# Reading the interface between a minibinder and PleD

The binder covers a mixed surface on the bacterial response regulator PleD. A loop bearing methionines and a phenylalanine leads into a helix rich in acidic side chains, and beside them lies a largely nonpolar patch built from strands and loops. The 92-residue minibinder meets this surface with two helices and a loop.

Target sequence: MSGRKILIIDDEEKFCRAIKKALELKTDFQVLTATEGLEGVRLAKTQKPDVVLLDVMMPGMFGTDVAEKLSDDPATSSIPIIFVTAIIKQEEVEAKNYIAGGHSFIAKPVIIDDVIKKINEVL

Starting binder: MLYRELKKGNFRLVVTADEEAITFEFRDGDKVIESETILADSEPTPKNSHKPVVKMFFEGGELSSEEKVKTIDMIFKSRKAFKEMVAAKAAQ

Here is the predicted structure of the unmutated complex.
């Protein structure tokens, strides 16, 4: 767990900064951020994070397209992806463990302890 | 020759594919409202994305969280099947 590298791919810069700060305060995770899908794919290839937190509804590139690019490339295909997204409701997520394409979901707005728990579950 | 669909009322998300292309359509009944085709020799980019079609289905159908996740799962499975068809053709 210590020293794990987390990549956040989300177009909302304020969200990226907030989650990075909260994770680094409560854990020894090293957090990287990207606000564009292709930048995120490039960082995943070069930085080789242990987990990717990925928004679904980004304005330039759909999160499912990003997940597909990561899964199709042997350099990144083993990296767990957790969708972090406003398209689902928190109360529904708590009642069910949503999975699509083998990837878990976290609803926005996030509770940082739930994010940490989900990261540790996929490691 | 892949065909998959999900319905919400009259709205449909239809996915078709062969070894040349995969196509995503948002339909109202039989009427195609939005369509996006991705060729076998391309990769997802902002210009080459099924996002507009999927967004229309999510919003037009007023899908629940579970229905949206099921849709995303079908997209992944459809893309995987398409890639397998493309790879099988290339191996012939």
């Amino acid at each position: 767990m210590s020293g794990r590298k987390i990549l956040i791919i989300d177009d909302e810069e304020k969200f990226c900064r907030a989650i990075k700060k909260a994770l680094e305060l409560k854990t020894d995770f090293q957090v990287l951020t990207a606000t564009e899908g292709l930048e995120g794919v490039r960082l995943a290839k070069t930085q080789k994070p242990d987990v990717v937190l990925l928004d679904v509804m980004m304005p330039g590139m759909f999160g499912t397209d990003v997940a597909e690019k990561l899964s199709d490339d042997p350099a990144t295909s083993s990296i767990p992806i957790i969708f972090v997204t406003a398209i689902i409701k928190q109360e529904e997520v708590e009642a069910k463990n949503y999975i699509a394409g083998g990837h878990s979901f976290i609803a926005k707005p996030v509770i940082i302890d739930d994010v940490i728990k989900k990261i540790n579950e996929v490691l | 020759m892949l065909y998959r669909e999900l319905k919400k009322g009259n709205f449909r998300l239809v996915v078709t594919a062969d070894e040349e292309a995969i196509t995503f359509e948002f339909r109202d009944g039989d009427k195609v409202i939005e369509s996006e085709t991705i060729l076998a020799d391309s990769e997802p980019t902002p210009k080459n994305s099924h996002k507009p079609v999927v967004k229309m289905f999510f919003e037009g159908g007023e899908l629940s969280s579970e229905e949206k996740v099921k849709t995303i799962d079908m997209i992944f499975k459809s893309r995987k099947a398409f890639k397998e068809m493309v790879a099988a053709k290339a191996a012939q």

Every structure here, and every gain, loss or tie, comes from computation rather than measurement. Each variant is made from the best design so far and compared with it.

## 1. K51Q

Binder K51, in the first helix, rests against target F62 and hydrogen bonds to the backbone of target M58. The complex with the K51Q variant is predicted to bind more tightly than the starting design, and the edit is kept.

Glutamine preserves both interactions and adds contact with target M57. A neutral amide may suit this nonpolar loop because it can donate a hydrogen bond without bringing a charge along.

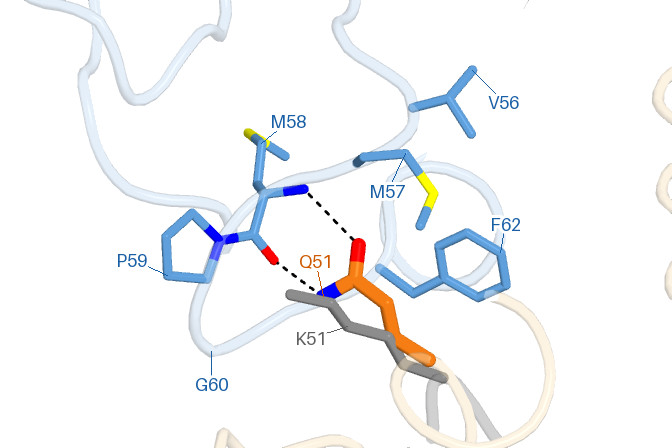
K51Q beside target M57, M58 and F62, with the old side chain gray, the new one orange and target residues blue. Here and below, any dashes link polar atoms that lie close in one sampled model; only those that persist from model to model count as bonds in the text.

## 2. K83E

Binder K83, in the second helix, forms salt bridges with target E68 and D72. If K83E goes ahead, the best design so far is expected to remain the better binder, so lysine stays.

Glutamate makes no lasting contact. Binder R79 also loses its salt bridge to target E68, although binder S49 gains a hydrogen bond to the backbone of target G60. Placing a negative charge opposite acidic residues probably accounts for the loss.

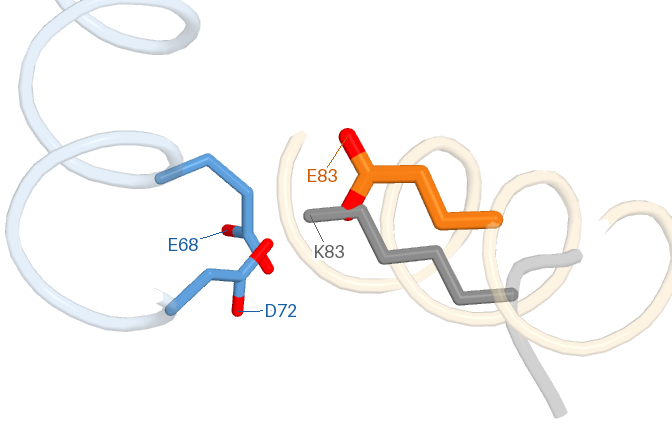
K83E with target E68 and D72.

## 3. S65L

Binder S65, in the second helix, nestles among target I88, E92 and Y98, hydrogen bonding to E92 and the backbone of K89. On my reading of the prediction, S65L is a large loss for binding, and it is dropped.

The variant cannot be placed on the target with confidence, so its contacts are unknown. Leucine is bulkier and has no hydroxyl, and either difference could matter in a snug, partly polar site.

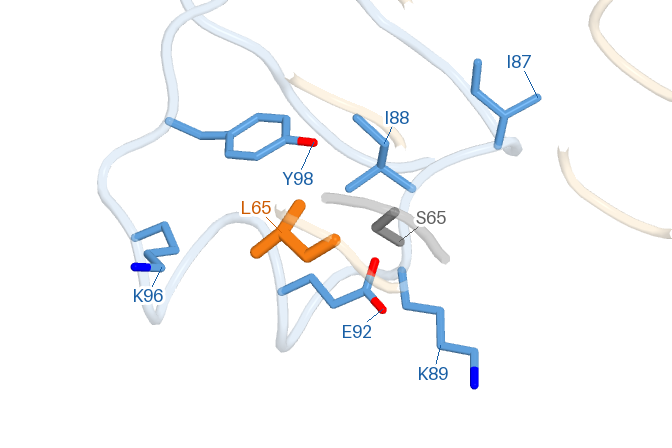
S65L with target I88, K89, E92 and Y98.

## 4. I75V

Binder I75, in the second helix, only grazes target F62 and T64. Carrying I75V, the binder is improved in predicted binding, and this variant becomes the best design so far.

Valine settles against target T64, while binder F58 reaches target I87 and binder I72 reaches target F62. Binder H50 loosens from target F62, and binder R79 gives up a salt bridge to target D65. Removing one carbon may let the neighboring nonpolar side chains seat more closely.

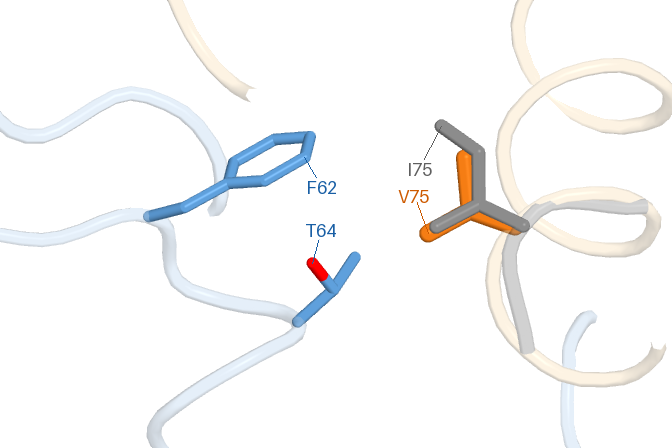
I75V with target F62 and T64.

## 5. E66W and R79W

Both positions lie in the binder's second helix. E66 pairs with target K96 and leans on target Y98, while R79 forms a salt bridge with target E68. For the binder carrying E66W and R79W, the computed association is strongly disfavored relative to the best design so far. Neither edit is kept.

Binder W66 still touches target Y98, but W79 finds no stable partner, and both salt bridges disappear. Binder I72 and V75 leave target T64, and binder K83 packs less closely with target E68. Lost charge pairing and added bulk are plausible causes, though the blame cannot be divided between the edits.

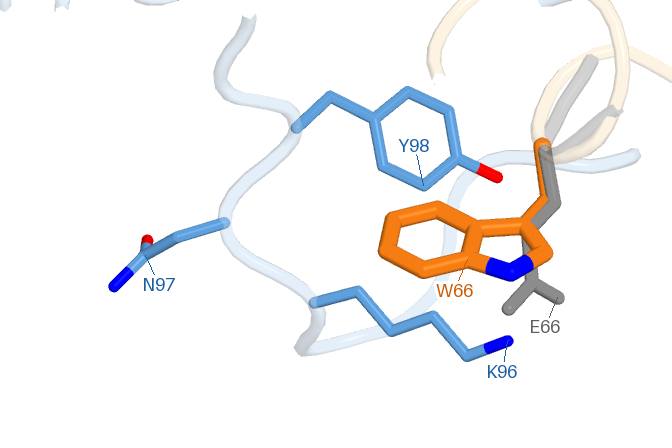
E66W with target K96, N97 and Y98.

## 6. F24Y

Binder F24, in the third strand, has no sustained contact with the target. The complex with the F24Y variant is predicted to bind far less tightly than that with the best design so far, and phenylalanine is retained.

Tyrosine does not engage the target either. Binder I72 shifts from target F62 and T64 to F105, and binder H50 gains a hydrogen bond to target T64. The added hydroxyl might disturb the binder's internal packing, but the contacts do not establish a cause.

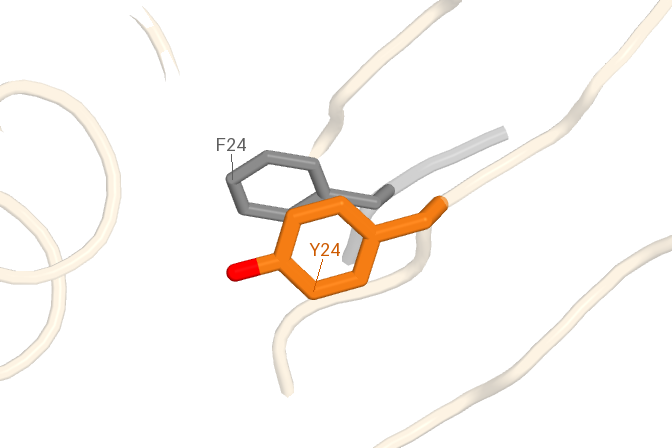
F24Y, with no target residue near enough to be drawn.

## 7. H50A

Binder H50, in the loop before the first helix, now just brushes target F62. With H50A, the best design so far is roughly matched as a predicted binder, and the edit is not adopted.

Alanine lies against target F62, while binder V75 loses touch with target T64. These changes may offset each other, and the histidine ring appears dispensable.

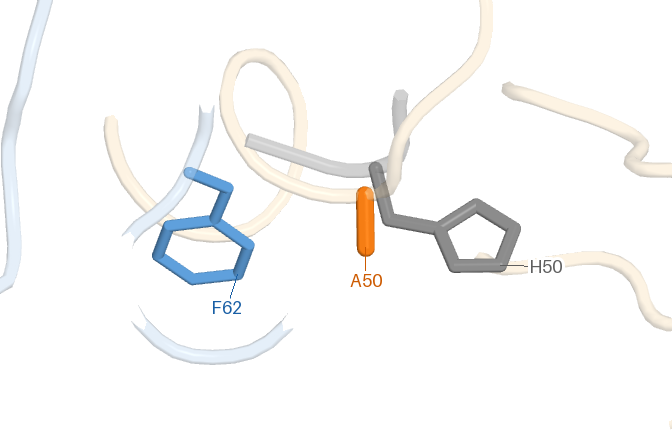
H50A with target F62.

## 8. T45S and P52K

Binder T45 lies in a loop and P52 in the first helix, and neither holds a contact with the target. As I read the prediction, T45S with P52K is a gain for binding, and both edits are carried forward.

Neither new side chain engages the target, so the contacts leave the gain unexplained. Replacing proline could ease the local helix geometry, but neither edit is tested alone.

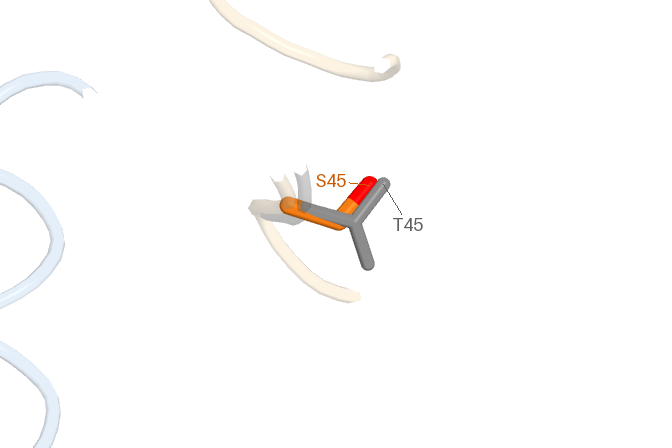
T45S, with no target residue within drawing range.

## 9. S49Y

Binder S49, a loop residue, sits at the fringe of target F62 and D65. Carrying S49Y, the binder is severely impaired in predicted binding relative to the best design so far, and the edit is discarded.

Tyrosine reaches target G60, but binder I72 trades target F62 and T64 for F105, and binder V75 also leaves target T64. The large ring probably displaces the binder, gaining a peripheral contact at the expense of central ones.

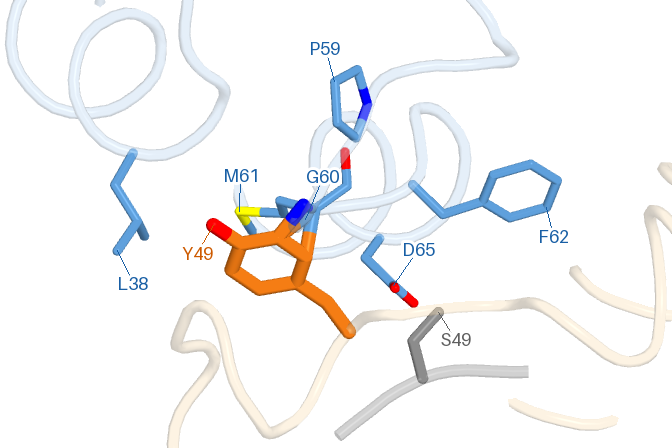
S49Y with target G60, F62 and D65.

## 10. F58R

Binder F58, in the first helix, lies against target M57 and I87. For the binder carrying F58R, association is predicted to be heavily disfavored relative to the best design so far, so the phenylalanine remains.

Arginine keeps target M57 but loses I87. Binder Q51 abandons target M57 and M58 to hydrogen bond with T64 and D65, and binder P44 leaves target D65. A flexible, charged side chain seems a poor substitute for a ring spanning two nonpolar residues.

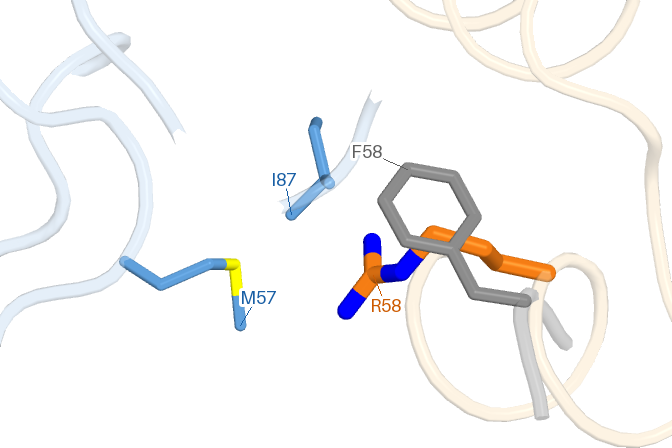
F58R with target M57 and I87.

## 11. S65V

This edit returns to the binder serine that hydrogen bonds with target K89 and E92. The complex with the S65V variant is modelled as binding much less tightly than that with the best design so far, and serine stays.

Valine still touches target I88, E92 and Y98, but the position's hydrogen bonds vanish, including the one from its own backbone. Binder V69 also loses target F105. Together with S65L, this suggests that nonpolar packing cannot replace a small hydrogen-bonding residue here.

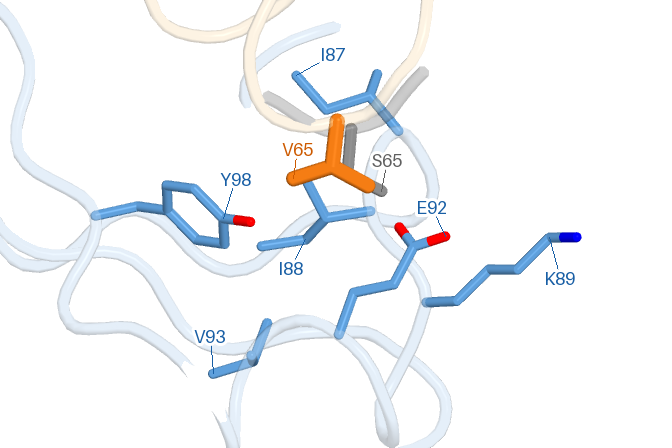
S65V with target I88, K89, E92 and Y98.

## 12. S64R

Binder S64, in the loop before the second helix, makes only glancing contact with target E92. If S64R goes ahead, the best design so far is expected to be about equalled as a binder, and the edit is left out.

Arginine lies along target E92 and forms a salt bridge with it. The new pair may only just repay the cost of shedding water and immobilizing a long side chain.

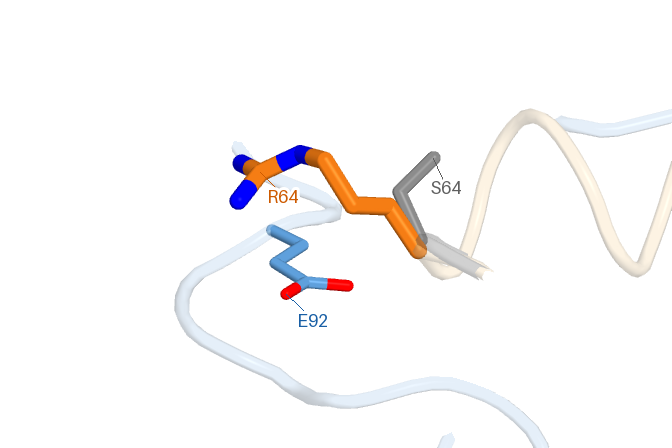
S64R with target E92.

## 13. S49R

This edit again replaces the binder's loop serine near target F62 and D65. The way I see it, S49R is a large predicted loss for binding, and it is set aside.

Arginine finds no steady partner despite the nearby acid. Binder N48 and H50 gain contacts, but binder P46 leaves target G60 and binder V75 leaves target T64. Since tyrosine also fares badly, the position probably has little tolerance for bulk.

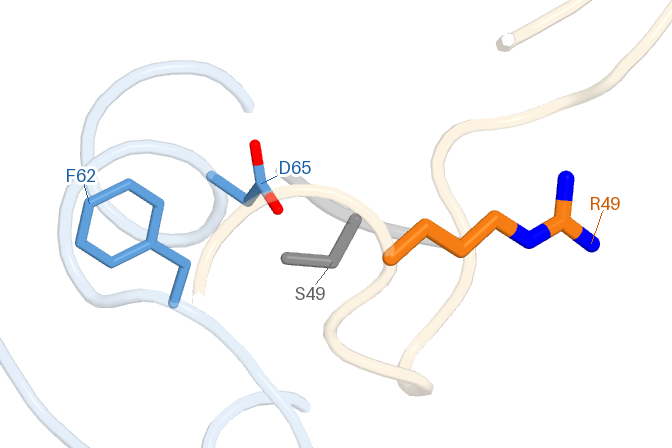
S49R with target F62 and D65.

## 14. K83Y

Here tyrosine replaces the binder lysine that pairs with target E68 and D72. Carrying K83Y, the binder is impaired in computed binding relative to the best design so far, and lysine is retained.

Tyrosine merely skims target E68. Binder F76 gains contact with that residue and binder R79 pairs with target D65, apparently without making up the difference. Neutral and acidic replacements both fall short, which points to the value of a positive charge.

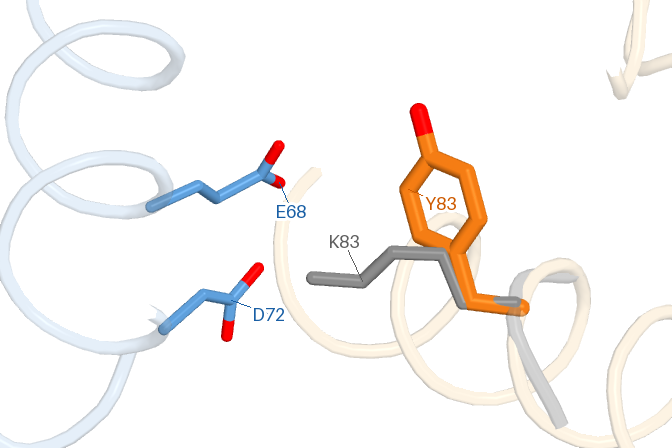
K83Y with target E68 and D72.

## 15. R79I

Binder R79 lies along target E68 and forms a salt bridge with it. For the binder carrying R79I, the predicted association is strongly disfavored relative to the best design so far. Arginine stays.

Isoleucine hardly reaches target E68. As in the double tryptophan variant, binder V75 leaves target T64 and binder K83 packs less closely with target E68. Arginine's length and charge probably anchor this stretch of helix.

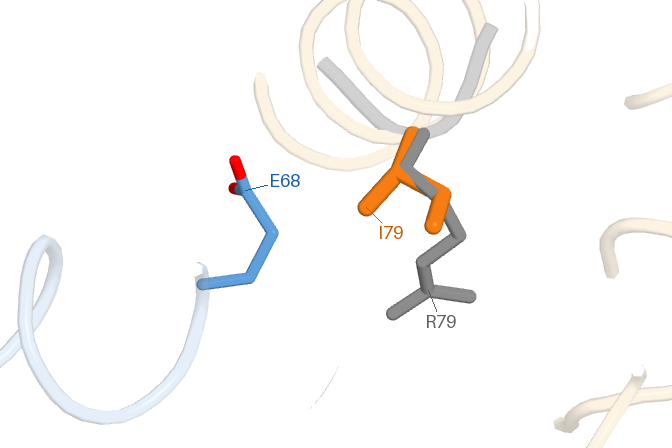
R79I with target E68.

## 16. Q51L

Binder Q51 touches target M57 and F62 and hydrogen bonds to the backbone of target M58. The complex with the Q51L variant is predicted to bind less tightly than that with the best design so far, so glutamine is kept.

Leucine preserves the nonpolar contacts but cannot make the hydrogen bond. Lysine offers that bond without the contact to target M57, so glutamine probably leads by supplying both.

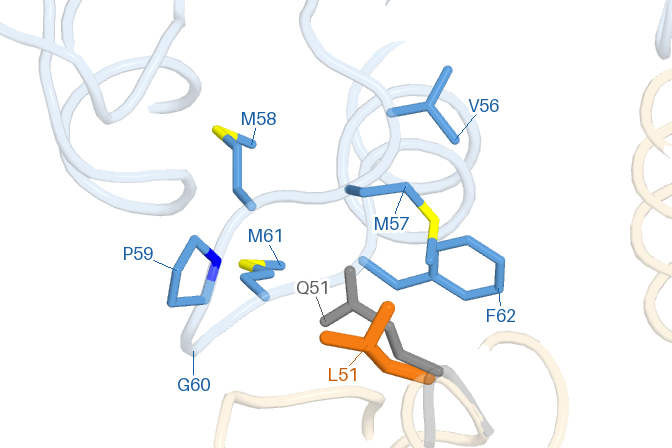
Q51L with target M57, M58 and F62.

## What this target wants from a binder

The best design overall is variant 8, which carries T45S, K51Q, P52K and I75V. It is predicted to bind far better than the starting design, with a confidently modelled interface.

Final binder: MLYRELKKGNFRLVVTADEEAITFEFRDGDKVIESETILADSEPSPKNSHQKVVKMFFEGGELSSEEKVKTIDMVFKSRKAFKEMVAAKAAQ

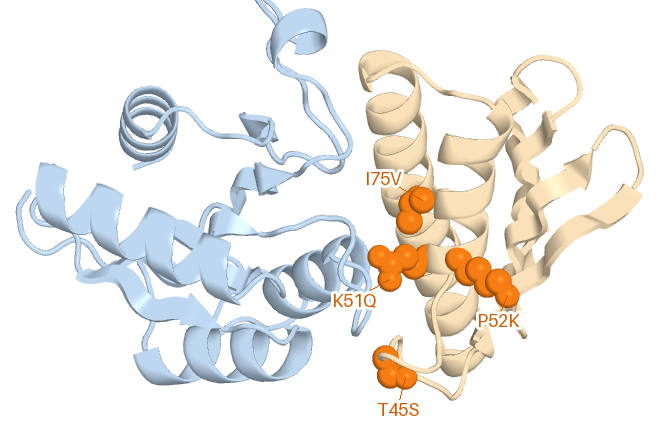
The whole final complex, with the target pale blue, the binder pale orange and side chains changed from the start shown as orange spheres.

The predictions favor a nonpolar center. Binder F58 spans target M57 and I87, and a compact valine at binder position 75 meets target T64. Binder V54, V69, I72 and F76 complete this center, with F76 reaching from target T64 and A67 to F83 and H103, although these positions are not tested by edits.

Around the center, the predictions favor well-placed polar groups: glutamine at binder position 51 for the target M58 backbone, and serine at binder position 65 for target K89 and E92. Long, positive side chains at binder positions 79 and 83 suit the target's acidic helix. Binder E66 pairs with target K96, but its separate contribution is unknown.

On the binder, the predictions argue against bulk at position 49, arginine at 58, tyrosine at 24, and trading the hydrogen bonds or charges at 51, 65, 79 and 83 for nonpolar surface. Positions 50 and 64 tolerate the edits tried, and even a new salt bridge at 64 brings no predicted advantage.